# An antibody Fv against a DUF1508 domain protein

The target was a DUF1508 domain-containing protein from Comamonadaceae: MTQPIELLVVEPAPGSFVWRLLLTDDQGGNARVLRMAPDPADSYEEALASGQAALHSEIRRHAAPAS

The starting Fv, numbered sequentially along each chain, was: VH: EVQLQESGPSLVKPSQTLSLTCSVTGDSSSNRRVNWIRKFPGNKLEYMGYINSIGDTGYNPSLESRISITRDTSKNQYYLQLNSVTTEDTATYFCARYDYSDDIEYWGQGTTLTVSS VL: QAVVTQESALTTSPGETVTLTCRSSTGAITDDHLVNWVQEKPDHLFTGLIGGTSSRAPGVPARFSGSLIGDKAALTITGAQTEDEAIYFCALFVDGVHVFGGGTKLTVL

A model of the two together, with the target as the first chain:
Amino acid sequence: MTQPIELLVVEPAPGSFVWRLLLTDDQGGNARVLRMAPDPADSYEEALASGQAALHSEIRRHAAPAS
Amino acid sequence: EVQLQESGPSLVKPSQTLSLTCSVTGDSSSNRRVNWIRKFPGNKLEYMGYINSIGDTGYNPSLESRISITRDTSKNQYYLQLNSVTTEDTATYFCARYDYSDDIEYWGQGTTLTVSS
Amino acid sequence: QAVVTQESALTTSPGETVTLTCRSSTGAITDDHLVNWVQEKPDHLFTGLIGGTSSRAPGVPARFSGSLIGDKAALTITGAQTEDEAIYFCALFVDGVHVFGGGTKLTVL
Repeated sequence: MTQPIELLVVEPAPGSFVWRLLLTDDQGGNARVLRMAPDPADSYEEALASGQAALHSEIRRHAAPAS
Repeated sequence: EVQLQESGPSLVKPSQTLSLTCSVTGDSSSNRRVNWIRKFPGNKLEYMGYINSIGDTGYNPSLESRISITRDTSKNQYYLQLNSVTTEDTATYFCARYDYSDDIEYWGQGTTLTVSS
Repeated sequence: QAVVTQESALTTSPGETVTLTCRSSTGAITDDHLVNWVQEKPDHLFTGLIGGTSSRAPGVPARFSGSLIGDKAALTITGAQTEDEAIYFCALFVDGVHVFGGGTKLTVL
């Protein structure tokens, strides 16, 4: 069973936007941060774009089947 | 590959203004914030501040009265100005940028400034 | 303003596991602090190792790992090597700016 990975963008200081990739359990419990931006982005859209690239990478990593 | 290079004087007298330049080359992504950091003798690091892609700045409160960070986007250069320097401002100064396409934070080689009479 | 504290020096041996810690004067370190670990080697060579608490930068050896342990952030080197002798800094994002720790000089003998 693969855990869902959720992308969230937060603004911890005005004008500083940070993406986070969260793992949540099947029961909707507390999310665990899998990965996050090391330095803030300048806009929501920039953080979202960077986070989507990171999400894609993590999905490939977790979805690679054994052959 | 992104490269950052700091430049400026190696010696400044007390009470003068320090002016440093960060030149960025090989940028493979969009314009990003640039951070300024200094390292004191004795291996302590201090974050000085940033300028972001739209020209907004954020400064370490301890420097806010003396610091100015500016940029020239046509030259891909970023400038640090520190007023009223003292011997306590003797340090190696670095600029740094996180490159989202490489997922790496790039640092310059640093430029050493001595404040002495 | 937050004060970030690290061990000033640690000594280990090749093959040993060593853990460096990072503590904030303002309370527990969380994922919102964007914990970063950077390595400094001679001639001011800074390399980012860990970002976002636990994510290794590309090319960083797997022996480096980052975590939150209790109220602190930690950098663990599992199977230290002589080339890991360096100064290690943590940084926290607090109130719109980064705050560095005092750095830990790691000696590998």

The site centred on the target's loop from Pro38 to Asp42, flanked by strand residues such as Arg35 and Met36, a loop carrying Pro12 and Ser16, and helical Glu46. Every structure and outcome here was computed, not measured.

## Around the target's central loop

We begin with light-chain G51M, at a framework glycine that grazed target Pro38. Per the model, binding moved neither up nor down, and the starting design remained the current lead. Methionine rested against Pro38, but heavy-chain Ser53 lost its hydrogen bonds to target Asp42, perhaps cancelling the gain.

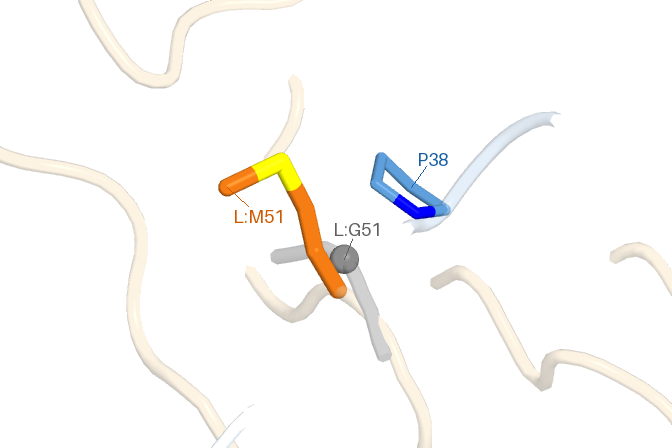
Light-chain G51M is shown near Pro38, with the old side chain gray, the new one orange and the target blue. Here and below, any dashes link polar atoms that lie close in one sampled model; the text follows the consensus of the predictions, so the two can differ.

Light-chain S54A changed a CDR-L2 serine that brushed target Leu34. Once it was made, the predicted interaction was preserved, and the lead stood. Alanine had no lasting contact, suggesting the hydroxyl had contributed little.

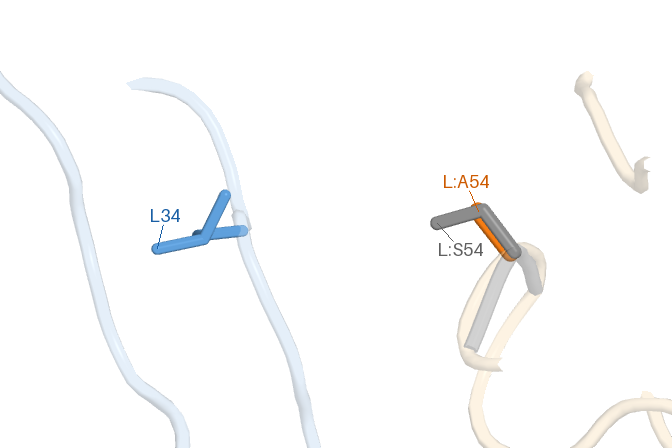
Light-chain S54A is shown with target Leu34.

Heavy-chain R33Y replaced a CDR-H1 arginine that hydrogen-bonded to target Ser16 and formed a salt bridge with Asp42. The computed verdict was strongly unfavorable, so arginine stayed. The variant could not be placed reliably; presumably a neutral ring was a poor substitute beside the aspartate.

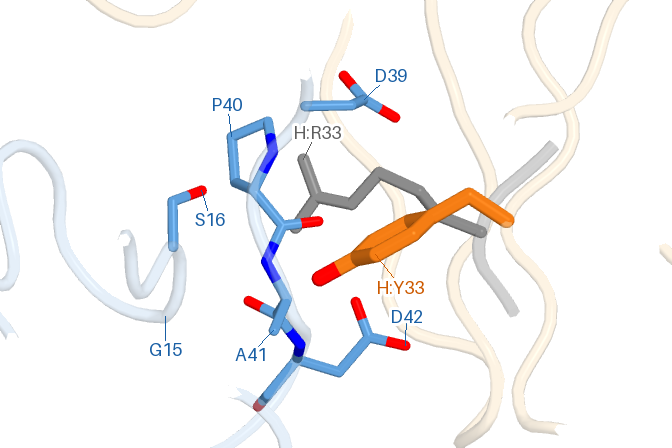
Heavy-chain R33Y is laid onto the earlier pose, near target Ser16 and Asp42.

## The CDR3 loops

Heavy-chain E105Q altered a CDR-H3 glutamate with no stable target contact. Relative to the current lead, it strengthened the predicted association and was carried forward. Glutamine found no partner either, although light-chain Asp32 now lay against target Pro12. Removing a negative charge may have suited this acidic site, but the contacts offered no clear explanation.

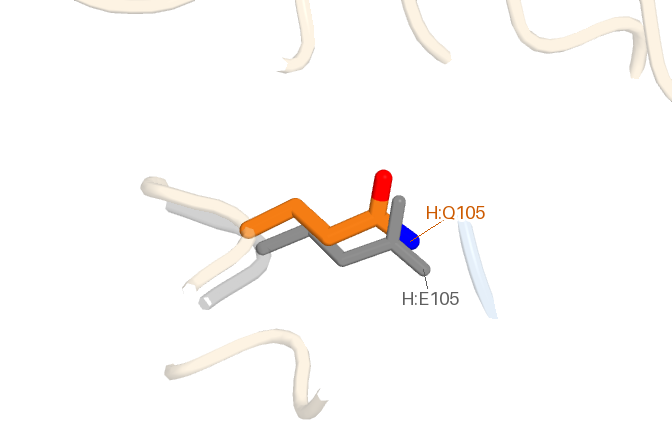
Heavy-chain E105Q is shown with no target residue nearby.

Heavy-chain Y98K replaced a CDR-H3 ring resting on target Pro38. Modelled binding moved downward, and the change was dropped. Lysine only skimmed target Asp39 and Pro40, and heavy-chain Asn35 lost its hydrogen bond to Asp39. A flat ring against proline apparently mattered more than added positive charge.

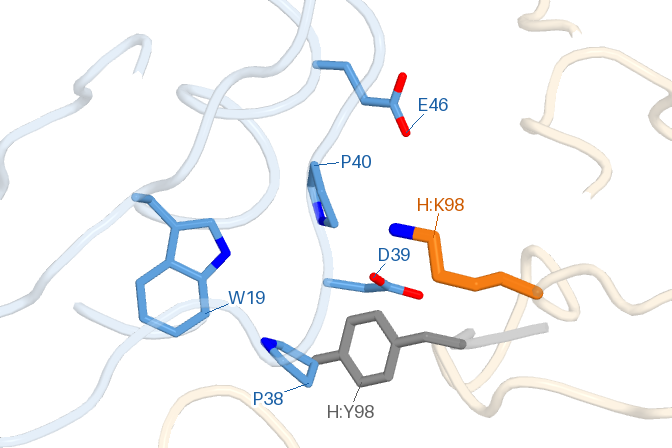
Heavy-chain Y98K is shown near target Pro38, Asp39 and Pro40.

Light-chain H98R changed a CDR-L3 histidine hydrogen-bonded to target Asp39. With it in place, the predicted interaction was strengthened, giving a new lead. Arginine formed a salt bridge with Asp39 and a hydrogen bond to the Pro38 backbone. Its longer reach may have outweighed losses elsewhere, including heavy-chain Asp103's salt bridge with target Arg35.

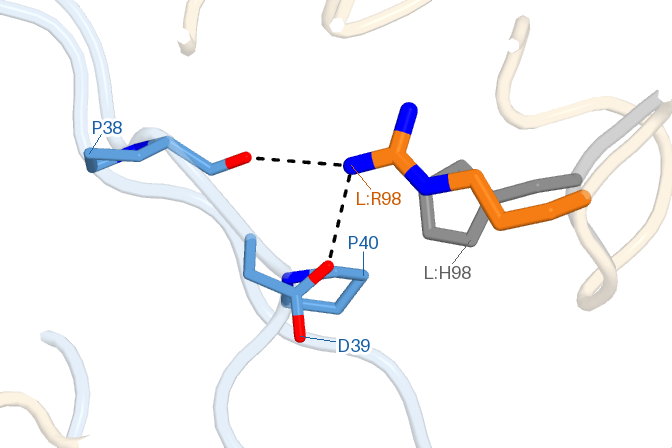
Light-chain H98R is shown with target Pro38, Asp39 and Pro40.

Nearby, light-chain G96V replaced a glycine in faint contact with target Ala13. The model's verdict was strongly unfavorable, and glycine stayed. Valine touched Ala13 just as faintly, while light-chain Phe93 lost target Pro12 and heavy-chain Arg33 lost its bond to the target's Gly15 backbone. The loop may have needed glycine's backbone freedom.

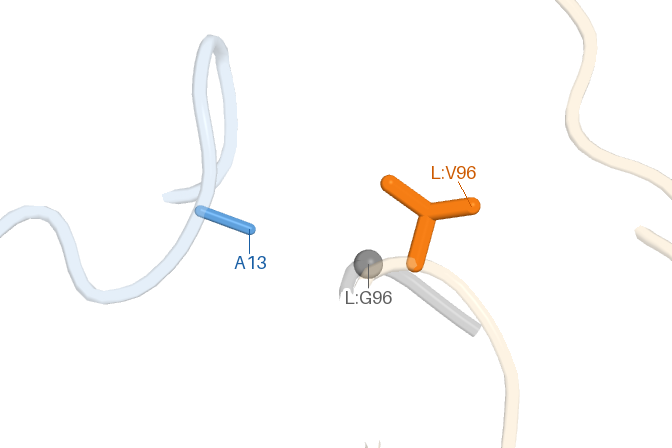
Light-chain G96V is shown beside target Ala13.

## CDR-H2 and the light-chain face

One variant combined heavy-chain S53L with light-chain D31N and L34Y. The serine had hydrogen-bonded to target Asp42; in CDR-L1, the aspartate had lain against target Val33 and Met36, and the leucine against Val18, Met36 and Pro40. Together they greatly weakened the predicted association and were discarded. No trustworthy pose emerged. Lost hydrogen bonds or crowding were plausible causes, but no single change could be blamed.

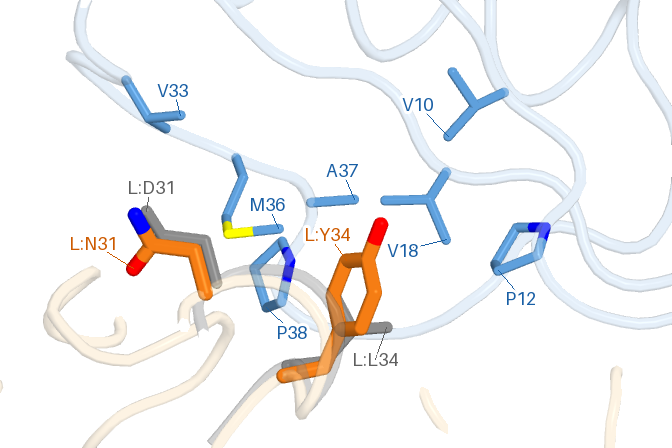
Light-chain L34Y and D31N are laid onto the earlier pose, near target Val18, Val33 and Met36.

Heavy-chain Y50L replaced a CDR-H2 tyrosine that just reached target Ser16. Per the model, binding stayed about level, and the lead was unchanged. Leucine made no persistent contact, so the ring seemed dispensable.

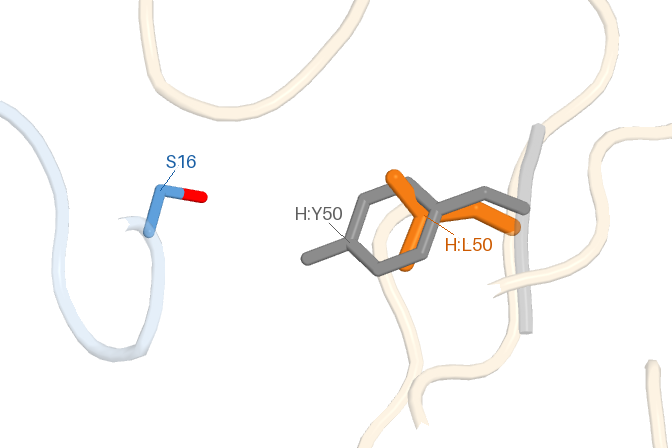
Heavy-chain Y50L is shown with target Ser16.

Light-chain R98Y exchanged the arginine that held target Asp39 and the Pro38 backbone. Once it was made, the predicted interaction was preserved, and the lead kept arginine. Tyrosine hydrogen-bonded to Asp39, while light-chain Asn36 picked up the Pro38 backbone. That suggested a long hydrogen-bond donor could serve here even without a charge.

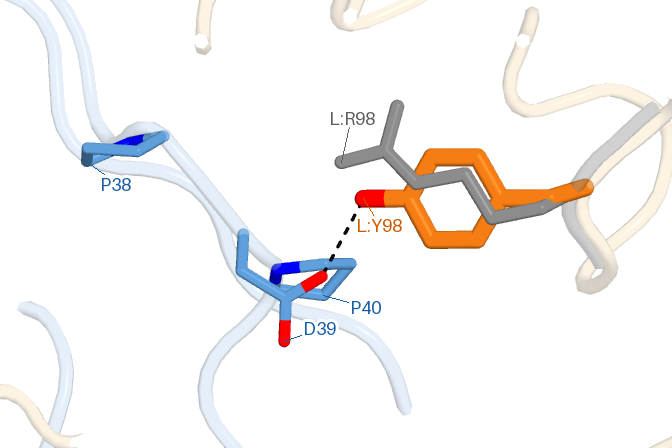
Light-chain R98Y is shown with target Pro38, Asp39 and Pro40.

Heavy-chain N52I changed a CDR-H2 asparagine lying against target Asp42. The computed verdict was unfavorable, so asparagine remained. Isoleucine still met Asp42, but heavy-chain Arg32 lost its salt bridge to target Glu46, and heavy-chain Arg33 and Ser53 lost hydrogen bonds involving backbone atoms. A branched, greasy side chain probably disturbed this polar network.

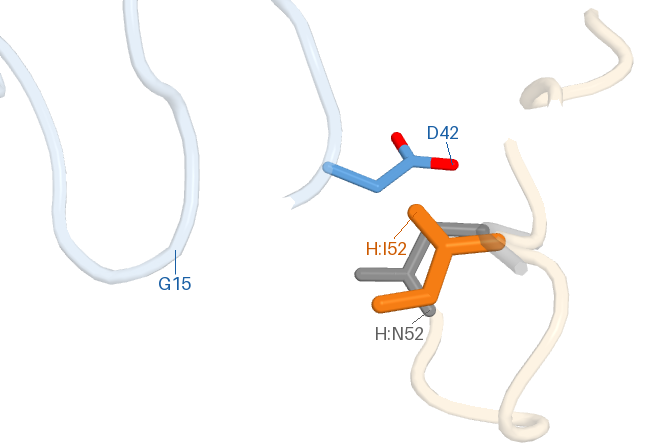
Heavy-chain N52I is shown near target Gly15 and Asp42.

Heavy-chain R32H and S53Y came together with light-chain F93M. The arginine had paired with target Glu46, the serine had bonded to Asp42, and the phenylalanine had covered Pro12, Ala13, Ser16 and Pro40. Relative to the current lead, the modelled association weakened sharply, and the variant was set aside. The pose shifted: histidine had no regular partner, tyrosine leaned on Glu46, and methionine retained only Pro40. Any of these changes could have contributed.

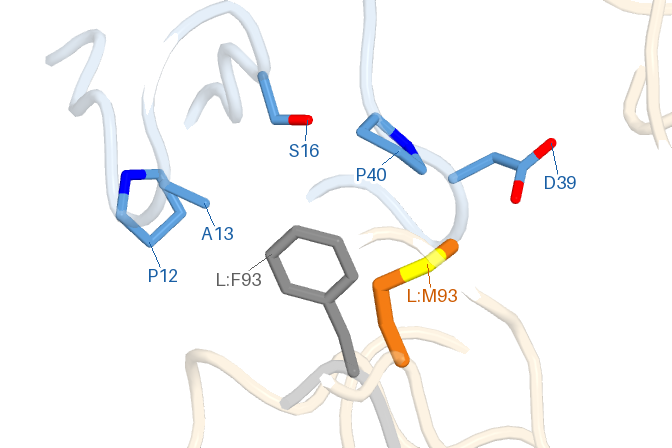
Light-chain F93M is shown near target Pro12, Ala13, Ser16 and Pro40.

Another variant joined heavy-chain Y50F to light-chain D32T and F93Y. The tyrosine had grazed target Ser16, the aspartate had paired with Arg20, and the phenylalanine had spanned Pro12 and Pro40. Predicted binding moved steeply downward, and none was kept. In a shifted pose, the new phenylalanine brushed Asp42, threonine lost Arg20, and the new tyrosine held only Pro40. Both variants replacing light-chain Phe93 had now shifted, hinting that it set the orientation, though neither isolated it.

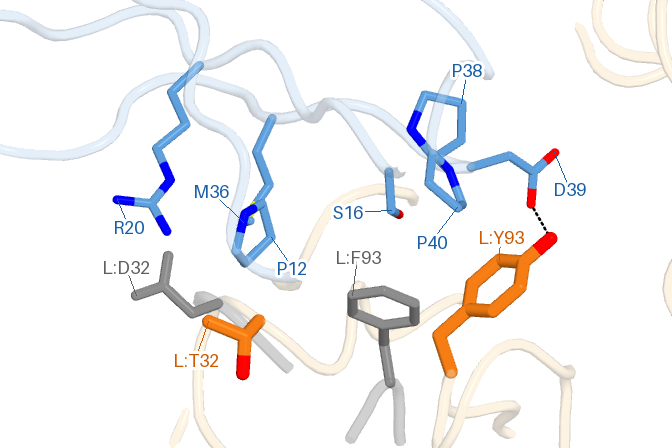
Light-chain F93Y and D32T are shown near target Pro12, Arg20 and Pro40.

## The target's strands and the interface rim

Light-chain D32L, S55Y and D95G were made together. Asp32 had formed the salt bridge with target Arg20, Ser55 had skimmed target Arg35 and Met36, and Asp95 had grazed target Ala13. With these changes, the predicted interaction was strengthened, and all entered the lead. Leucine lightly touched target Val10, Arg20 and Met36, and glycine still grazed Ala13. Tyrosine lay against Arg35 and hydrogen-bonded to it, a plausible source of the gain, although the credit belonged to the set.

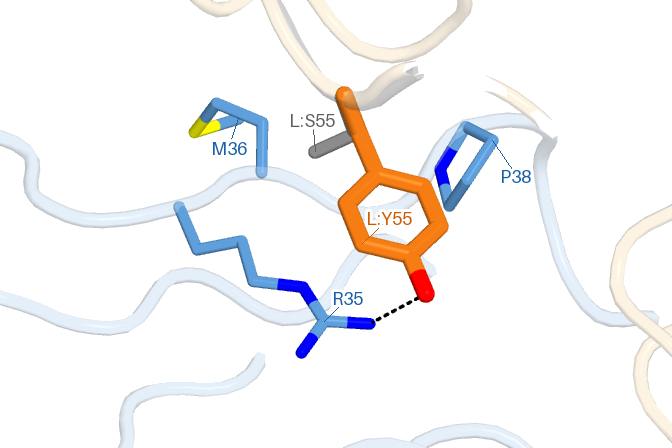
Light-chain S55Y is shown with target Arg35, Met36 and Pro38.

Heavy-chain S101D changed a CDR-H3 serine without a consistent target contact. The computed verdict was neutral, and serine stayed. Aspartate also went unpartnered, probably explaining the indifference.

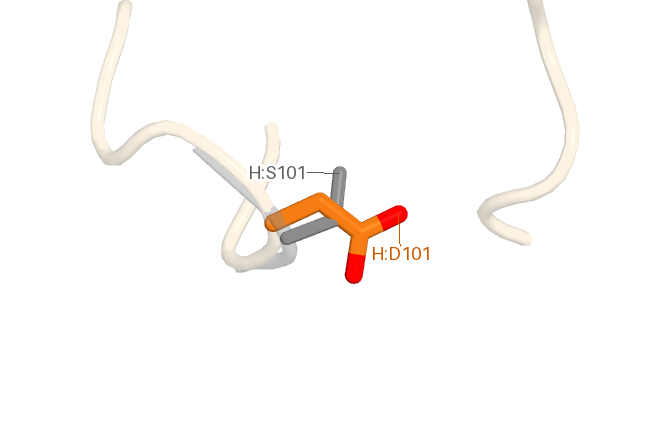
Heavy-chain S101D is shown with no target residue nearby.

Heavy-chain S29V changed a similarly unengaged serine in CDR-H1. It did not appreciably alter the predicted association, so the current lead stood. Valine likewise seemed too remote to matter.

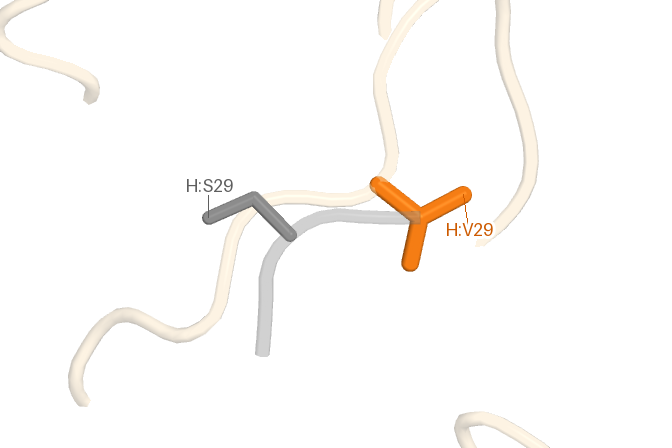
Heavy-chain S29V is shown with no target residue in range.

## The whole interface

The best design carried heavy-chain E105Q and light-chain D32L, S55Y, D95G and H98R: VH: EVQLQESGPSLVKPSQTLSLTCSVTGDSSSNRRVNWIRKFPGNKLEYMGYINSIGDTGYNPSLESRISITRDTSKNQYYLQLNSVTTEDTATYFCARYDYSDDIQYWGQGTTLTVSS VL: QAVVTQESALTTSPGETVTLTCRSSTGAITDLHLVNWVQEKPDHLFTGLIGGTSYRAPGVPARFSGSLIGDKAALTITGAQTEDEAIYFCALFVGGVRVFGGGTKLTVL

It was predicted to bind far better than the start, with moderate confidence in the modelled interface.

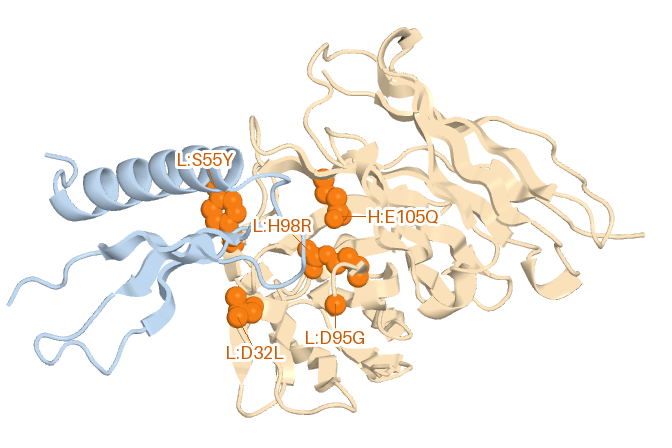
The final complex is shown with the target pale blue, the binder pale orange and side chains that differ from the start as orange spheres.

So what did this target want? On the heavy chain, the predictions favored a polar network around target Asp42 and Glu46: positive Arg32 and Arg33, with small, polar Asn52 and Ser53. Against target Pro38 they favored aromatic heavy-chain Tyr98, accompanied by Tyr100, which was never varied.

On the light chain, they favored a long donor, arginine or tyrosine, at position 98 for target Asp39. Hydrophobic Leu34 and Phe93 covered target Pro40, and Tyr55 met target Arg35, although those positions were tested only in combinations.

The predictions argued against giving up heavy-chain Arg33 or Tyr98, placing branched hydrophobic residues at heavy-chain 52 or light-chain 96, and replacing several central contacts at once.